# Tuning a nanobody against an ApeI dehydratase-like domain

The target is an ApeI dehydratase-like domain-containing protein from Desulfobulbaceae bacteria, and the sequence used here may be just one domain of it. The binder is a 122-residue nanobody.

Target sequence: MTLRHTVSSLATNMVGKICIPEDSPWFNGHFPDEPIFPGIAQIELACDLIADELQVPLQLIRLSRVKFKKIVRPGEILDIRATCGNKENSYTFTIMSEGRETCSGMIILQPSTTTSQSP

Starting nanobody: QVQLQESGGGLVQPGGSLTLSCAASGYTSNIIIMGWFRQAPGKENEGVAAIFIILGITTYADSVKGRFTISRDNAKDTVYLRMNSLKPEDTAIYYCASLTYDTEELRAEFYWGQGTQVTVSS

Co-folded model of the target and the binder:
């Protein structure tokens, strides 16, 4: 009993840190039209942290309770934390930068197949 | 650690269509975003379209919305840009690009392909 939950417990608290390049062509105001690091990119990074910790490819099922509290600009360092939720495939995440929360929310992810994604 | 190879460029008349493809190789599991930039003669690079790998969300420059579609083949680590209703102002070198996560350097890195020429002219 306990040993099975030990494996699950190793995946329950995930942390990562990533520096956003100052010269990023994706976010320098030409695409999208604003000189900010988009909220969608922050959510994608949280998903990528979870996928890297689990060592499986994942796909999004649902986002909920997403909050954006601080504009993030190129050059900032993001501290990303994610924890397993109460339900299987459920996660909560919080992103901090410069001592302030920038983004938080809940994500449902499941292992992906080799099926192609649609835009 | 990621290599990008574009193909599908060429000469097309106004109103025509082309599909570009970009194949990624190397450490592709660390790719966060893939997409397309373009550079017209005498102009700066501009973003055209992007797809977020896990979220599946796509974004487009206003100048191409409704005409261009980005899509991804998960099995091949390949993205496509389907370009319809092409205009002379779409003439540019089109570059595939990726944003990747480098776990050793703890930073996002971007990689560029070598580019493919698209020319829209009568």
């Amino acid at each position: 009993m306990t040993l099975r939950h030990t494996v699950s417990s190793l995946a329950t608290n995930m942390v990562g840190k990533i520096c956003i390049p100052e010269d990023s062509p994706w976010f320098n105001g030409h695409f999208p039209d604003e000189p900010i690091f988009p909220g969608i990119a922050q959510i994608e990074l949280a998903c990528d942290l979870i996928a890297d910790e689990l060592q499986v490819p994942l796909q999004l099922i649902r986002l909920s309770r997403v909050k954006f509290k601080k504009i993030v600009r190129p050059g900032e360092i993001l501290d990303i934390r994610a924890t397993c939720g109460n339900k299987e495939n459920s996660y909560t995440f919080t992103i901090m930068s410069e001592g302030r929360e920038t983004c938080s929310g809940m994500i449902i992810l499941q292992p992906s197949t080799t099926t192609s994604q649609s835009p | 650690q990621v290599q990008l190879q574009e193909s599908g460029g060429g000469l097309v008349q106004p109103g025509g269509s082309l599909t570009l493809s970009c194949a990624a190789s190397g450490y592709t599991s660390n790719i966060i975003i893939m997409g397309w930039f373009r550079q017209a003669p005498g102009k700066e690079n501009e973003g055209v379209a992007a797809i977020f790998i896990i979220l599946g969300i796509t974004t487009y420059a206003d100048s191409v919305k409704g005409r261009f579609t980005i899509s991804r083949d998960n099995a091949k680590d390949t993205v496509y840009l389907r370009m319809n209703s092409l205009k002379p102002e779409d003439t540019a070198i089109y570059y595939c690009a990726s944003l990747t996560y480098d776990t050793e350097e703890l930073r996002a890195e971007f990689y560029w392909g070598q580019g493919t020429q698209v020319t829209v002219s009568s």

The site on the target spans a strand containing K17 and I18, a loop region that includes P25, W26 and F31, and a helical stretch from I40 to D52. Residues are numbered sequentially along each chain, without an antibody numbering scheme.

All structures here are models, and every effect on binding is a computed estimate that no experiment has tested. Each mutant is compared with the parent sequence, meaning the best design up to that point.

## I33→L and F110→N

In the nanobody's CDR1, I33 rests against target W26. In CDR3, F110 lies over target S24 and P25. As a variant of the starting sequence, the double mutant is a stronger predicted binder, and it becomes the parent.

L33 still meets W26, while N110 keeps the P25 contact and adds a hydrogen bond to W26. A small polar group may suit this edge of the loop, though neither mutation is tested alone.

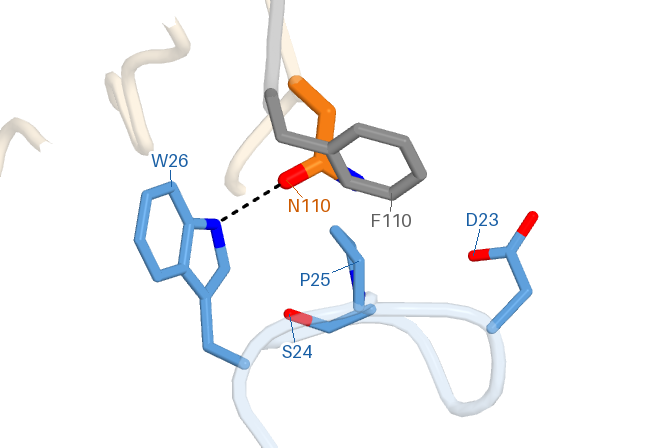
F110→N beside target S24, P25 and W26, with the old side chain in gray, the new one in orange and target residues in blue. The close-ups each come from a single predicted structure, whose polar contacts are dashed; only those that persist from model to model count as bonds in the text.

## I54→L and L99→I

I54 in CDR2 sits against E44, C47 and D48 of the target helix, with its backbone hydrogen-bonded to E44. L99 in CDR3 touches target W26. Adding these mutations should make binding much weaker, so the parent stays.

I99 still reaches W26, but L54 only grazes target E44 and L60, and its hydrogen bond is gone. Losing that grip on the helix is the likelier cause, although I99 may contribute.

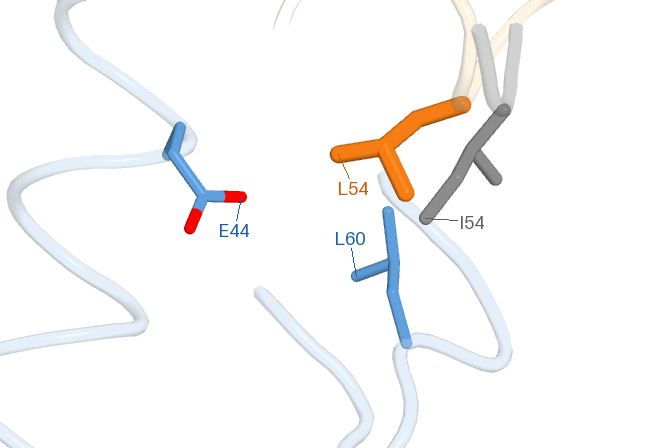
I54→L near target E44 and L60, with the old binder superimposed on the new pose.

## T103→Y

T103 in CDR3 touches L3, near the target's N-terminus. The model's verdict on tyrosine is essentially unaltered binding, and the parent is retained.

Y103 leans on target D52 instead, apparently trading one peripheral contact for another of similar value.

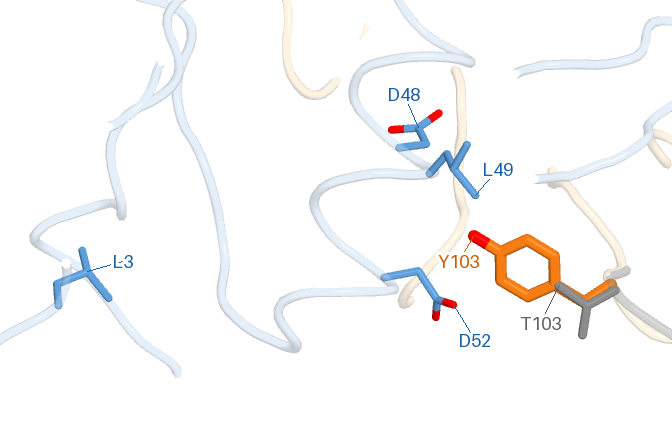
T103→Y among target L3, D48, L49 and D52.

## S29→G and I32→V

Both positions are in CDR1. S29 has no lasting contact with the target, while I32 lies against target E44 and L45. Per the model, the pair probably leaves recognition intact, and it is not carried forward.

G29 also stays clear of the target, and V32 reaches the same partners as before. Isoleucine's extra carbon seems dispensable here.

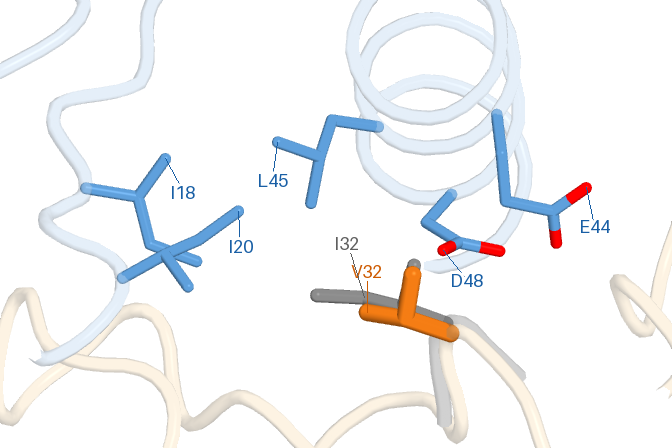
I32→V near target E44, L45 and D48.

## R107→T

R107 in CDR3 lies along target C19 and P21. The threonine mutant is predicted to be about as effective a binder as the parent, which stays in place.

T107 holds on to P21 but not C19. Arginine makes no salt bridge here, which may explain why its charge is not missed.

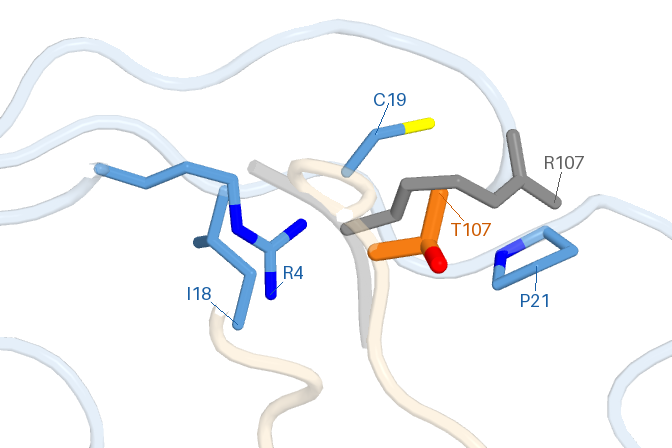
R107→T beside target C19 and P21.

## L33→W and I54→V

L33 touches target W26, and I54 contacts target E44, C47 and D48. Together, these mutations should make binding weaker, and both are dropped.

The nanobody adopts a different pose. W33 now meets target L58 and Q59, while V54 lies against target W26, I40, A41 and E44. Tryptophan may be too bulky for the original arrangement, but this pair cannot establish that.

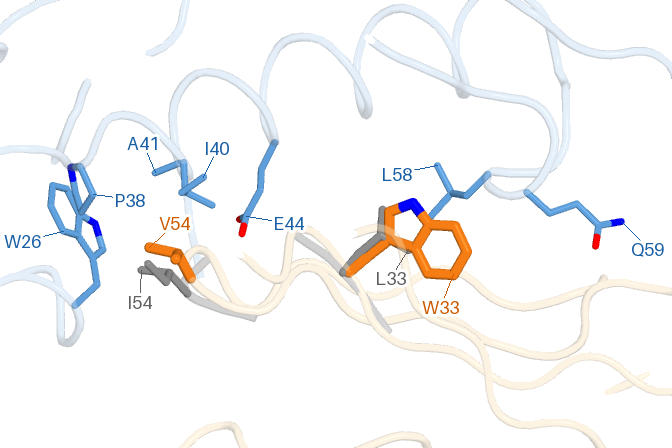
L33→W and I54→V with target W26, I40, E44, L58 and Q59, the old binder superimposed on the new pose.

## T59→E and A97→L

T59 in CDR2 contacts target F31, and A97 at the base of CDR3 sits against target W26. Modeling points to impaired binding for this mutant, so the parent is unchanged.

E59 only brushes F31, while L97 touches target P25 as well as W26. A carboxylate is a poor partner for a phenyl ring, and leucine may crowd the loop. Either could account for the loss.

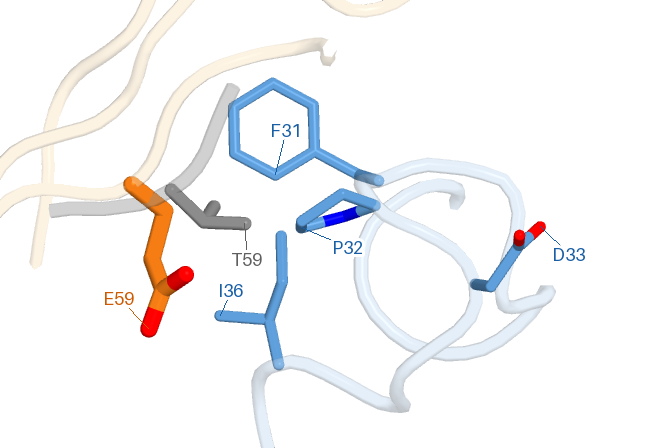
T59→E near target F31, P32, D33 and I36.

## F52→L and I54→V

F52 in CDR2 covers target I40, A41 and E44, close to where I54 meets target E44, C47 and D48. According to the model, this pair probably leaves recognition much as it was, and the parent stands.

L52 keeps the phenylalanine's partners. V54 retains the backbone hydrogen bond to E44 but no longer reaches D48. The mutations could both be neutral, or they could cancel out.

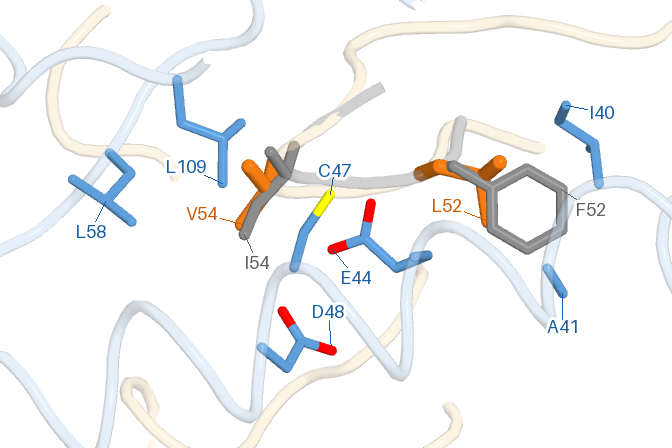
F52→L and I54→V against target I40, A41, E44, C47 and D48.

## F52→L

Here the phenylalanine over target I40, A41 and E44 is replaced on its own. This mutant is a stronger predicted binder and becomes the parent.

L52 keeps those contacts and adds target I36, while the nanobody's T59 gains a hydrogen bond to the backbone of target E34. A smaller, flexible side chain may let CDR2 settle more snugly. The comparison also suggests that I54→V offsets this benefit in the previous mutant.

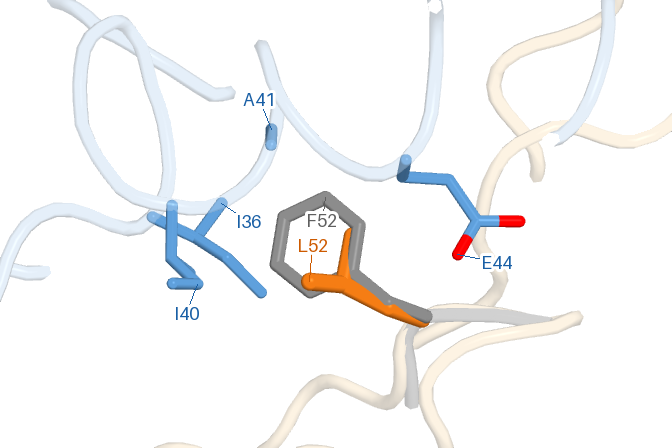
F52→L among target I36, I40, A41 and E44.

## A97→Y

A97 presents just a methyl group to target W26. Tyrosine here should make binding far weaker, and it is not kept.

Y97 touches target P25 and W26, but the recently gained contacts with target I36 and E34 disappear, as does one between framework F37 and target H30. The ring probably pushes the surfaces out of register. Crowding would also fit the earlier mutant containing A97→L.

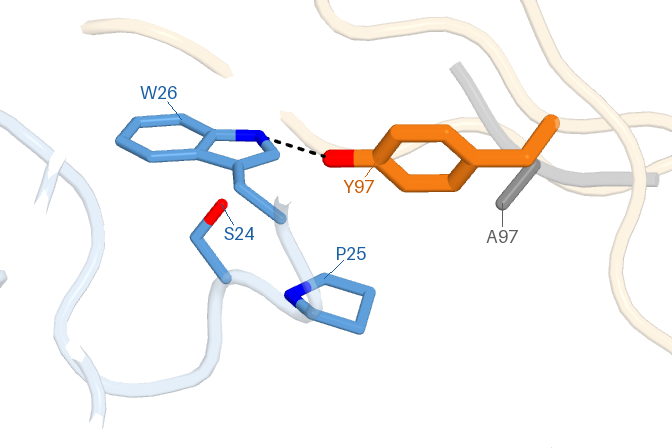
A97→Y beside target S24, P25 and W26.

## L52→I

L52 nestles among target I36, I40, A41 and E44. For its isomer, the model indicates severely impaired binding, so leucine stays.

No reliable pose emerges, leaving no contacts to explain the result. Isoleucine branches right next to the backbone, unlike leucine or phenylalanine, and that shape may fit poorly here.

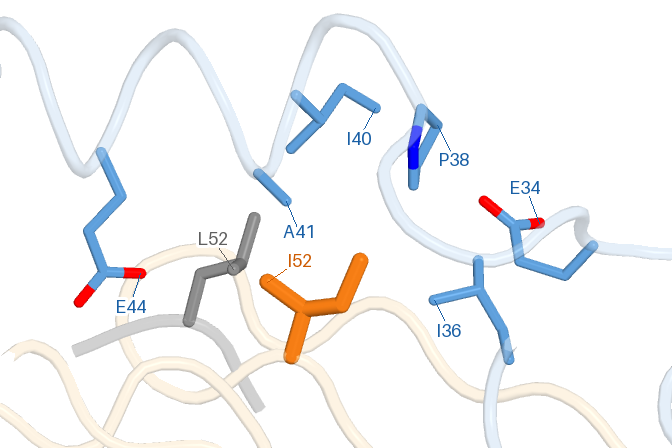
L52→I with target I36, I40, A41 and E44.

## I32→L and L106→V

I32 contacts target E44 and L45. L106 in CDR3 rests on target K17 and forms a backbone-to-backbone hydrogen bond with target C19. Per the model, the pair probably impairs recognition, and the parent is retained.

Both new residues keep their old partners. L32 adds target D48, and V106 adds side-chain contact with target I18 and C19. These contacts do not explain the decline.

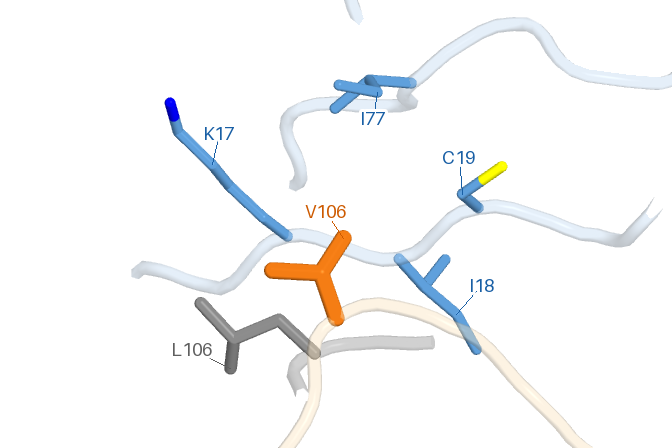
L106→V near target K17, I18, C19 and I77.

## Y101→R

Y101 in CDR3 touches target I18 and hydrogen-bonds to the backbone of target K17. The arginine mutant is expected to be a stronger binder, and it takes over as the parent.

R101 gives up that hydrogen bond but still touches I18, and it forms salt bridges with target D48 and D52. These acidic residues lie a helical turn apart, so a long, positive side chain can reach both. That charge pairing likely drives the gain.

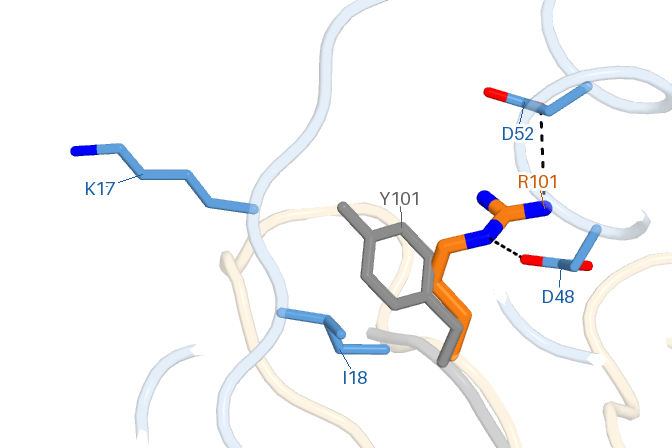
Y101→R among target K17, I18, D48 and D52.

## I57→F and L106→V

I57 in CDR2 touches target I40, while L106 sits by target K17 and bonds to the backbone of target C19. Adding these mutations should make binding tighter, and both enter the parent sequence.

F57 stays on I40, perhaps covering it more fully. V106 keeps the backbone bond and contacts target K17, I18, C19 and I77, consistent with a residue that favors strand geometry. Still, L106→V also appears in a mutant predicted to be weaker, so its own effect remains unresolved.

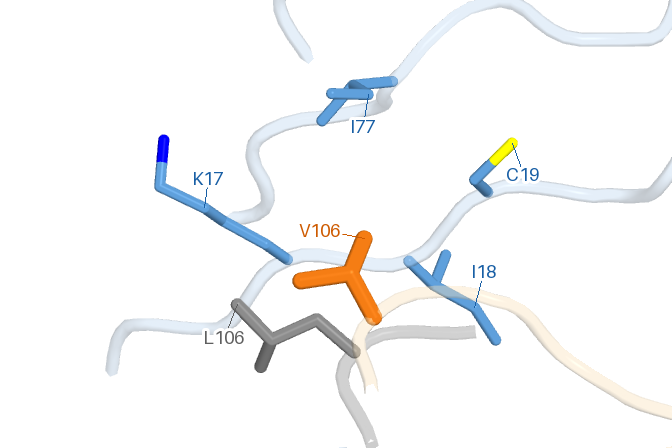
L106→V against target K17, I18, C19 and I77.

## L33→Y

L33 now touches both W26 and F37 of the target. The model reports impaired binding with tyrosine, so leucine remains.

Y33 keeps W26 but loses target F37, and the nanobody's L99 loses that partner too. CDR2 also gives up contacts with target A41 and E34. As with tryptophan earlier, a large ring seems to disturb a space that suits an aliphatic side chain.

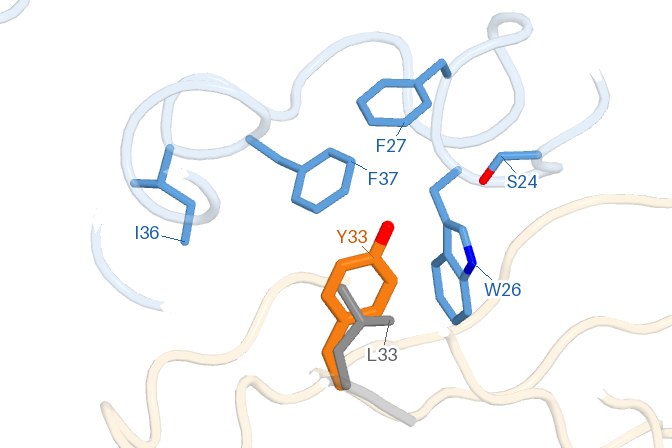
L33→Y near target W26, I36 and F37.

## R107→V

In the current parent, R107 touches only P21 of the target. Valine probably leaves recognition intact in the model, and it is not adopted.

V107 contacts target C19 and P21. With arginine, threonine and valine all faring alike, this position appears tolerant.

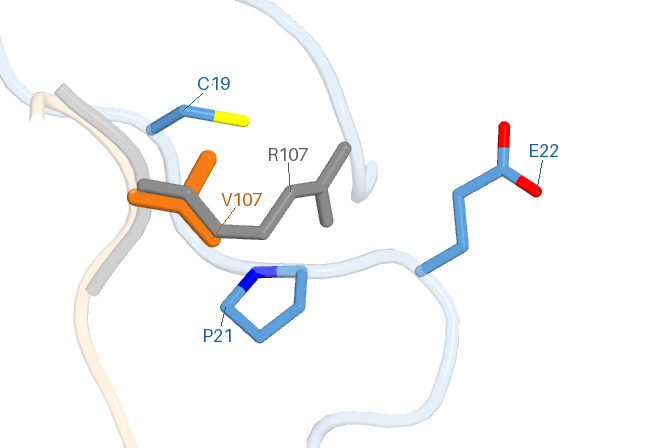
R107→V beside target C19, P21 and E22.

## What this target wants from a binder

The best design carries I33→L, F52→L, I57→F, Y101→R, L106→V and F110→N. It is predicted to bind far better than the starting nanobody, and its interface is modeled with confidence.

Best design: QVQLQESGGGLVQPGGSLTLSCAASGYTSNIILMGWFRQAPGKENEGVAAILIILGFTTYADSVKGRFTISRDNAKDTVYLRMNSLKPEDTAIYYCASLTRDTEEVRAENYWGQGTQVTVSS

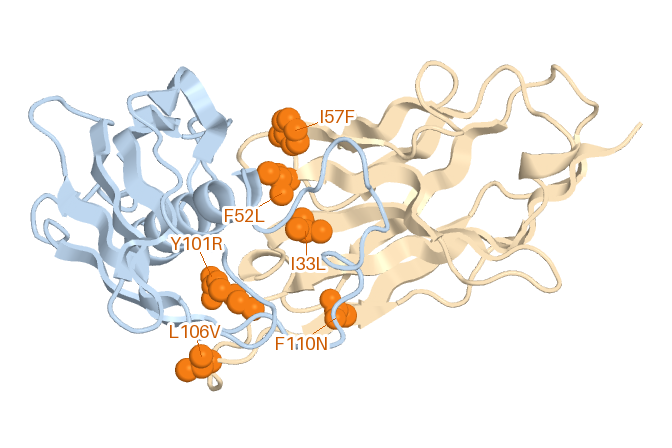
The final complex, with the target in pale blue, the nanobody in pale orange and the mutated side chains as orange spheres.

Along the target helix, the predictions favor a hydrophobic CDR2 whose backbone hydrogen-bonds to target E44 through nanobody residues 53 to 55. Leucine does best at position 52, and isoleucine is the safest choice at 54, with L55 and F57 covering target I40. Farther along, the models favor arginine at 101 to pair with target D48 and D52.

Around target W26, they favor alanine at nanobody position 97 and leucine at 33 and 99, with N110 supplying a hydrogen bond. V106 and A108 tie CDR3 to the backbone of target C19, while positions 103 and 107 accept the substitutions tried.

The predictions argue against large rings at 33 and 97, and against isoleucine at 52. More tentatively, because these come only from double mutants, they discourage leucine at 32, 54 or 97, glutamate at 59 and isoleucine at 99. Throughout, they favor matching shape and charge over simply adding bulk.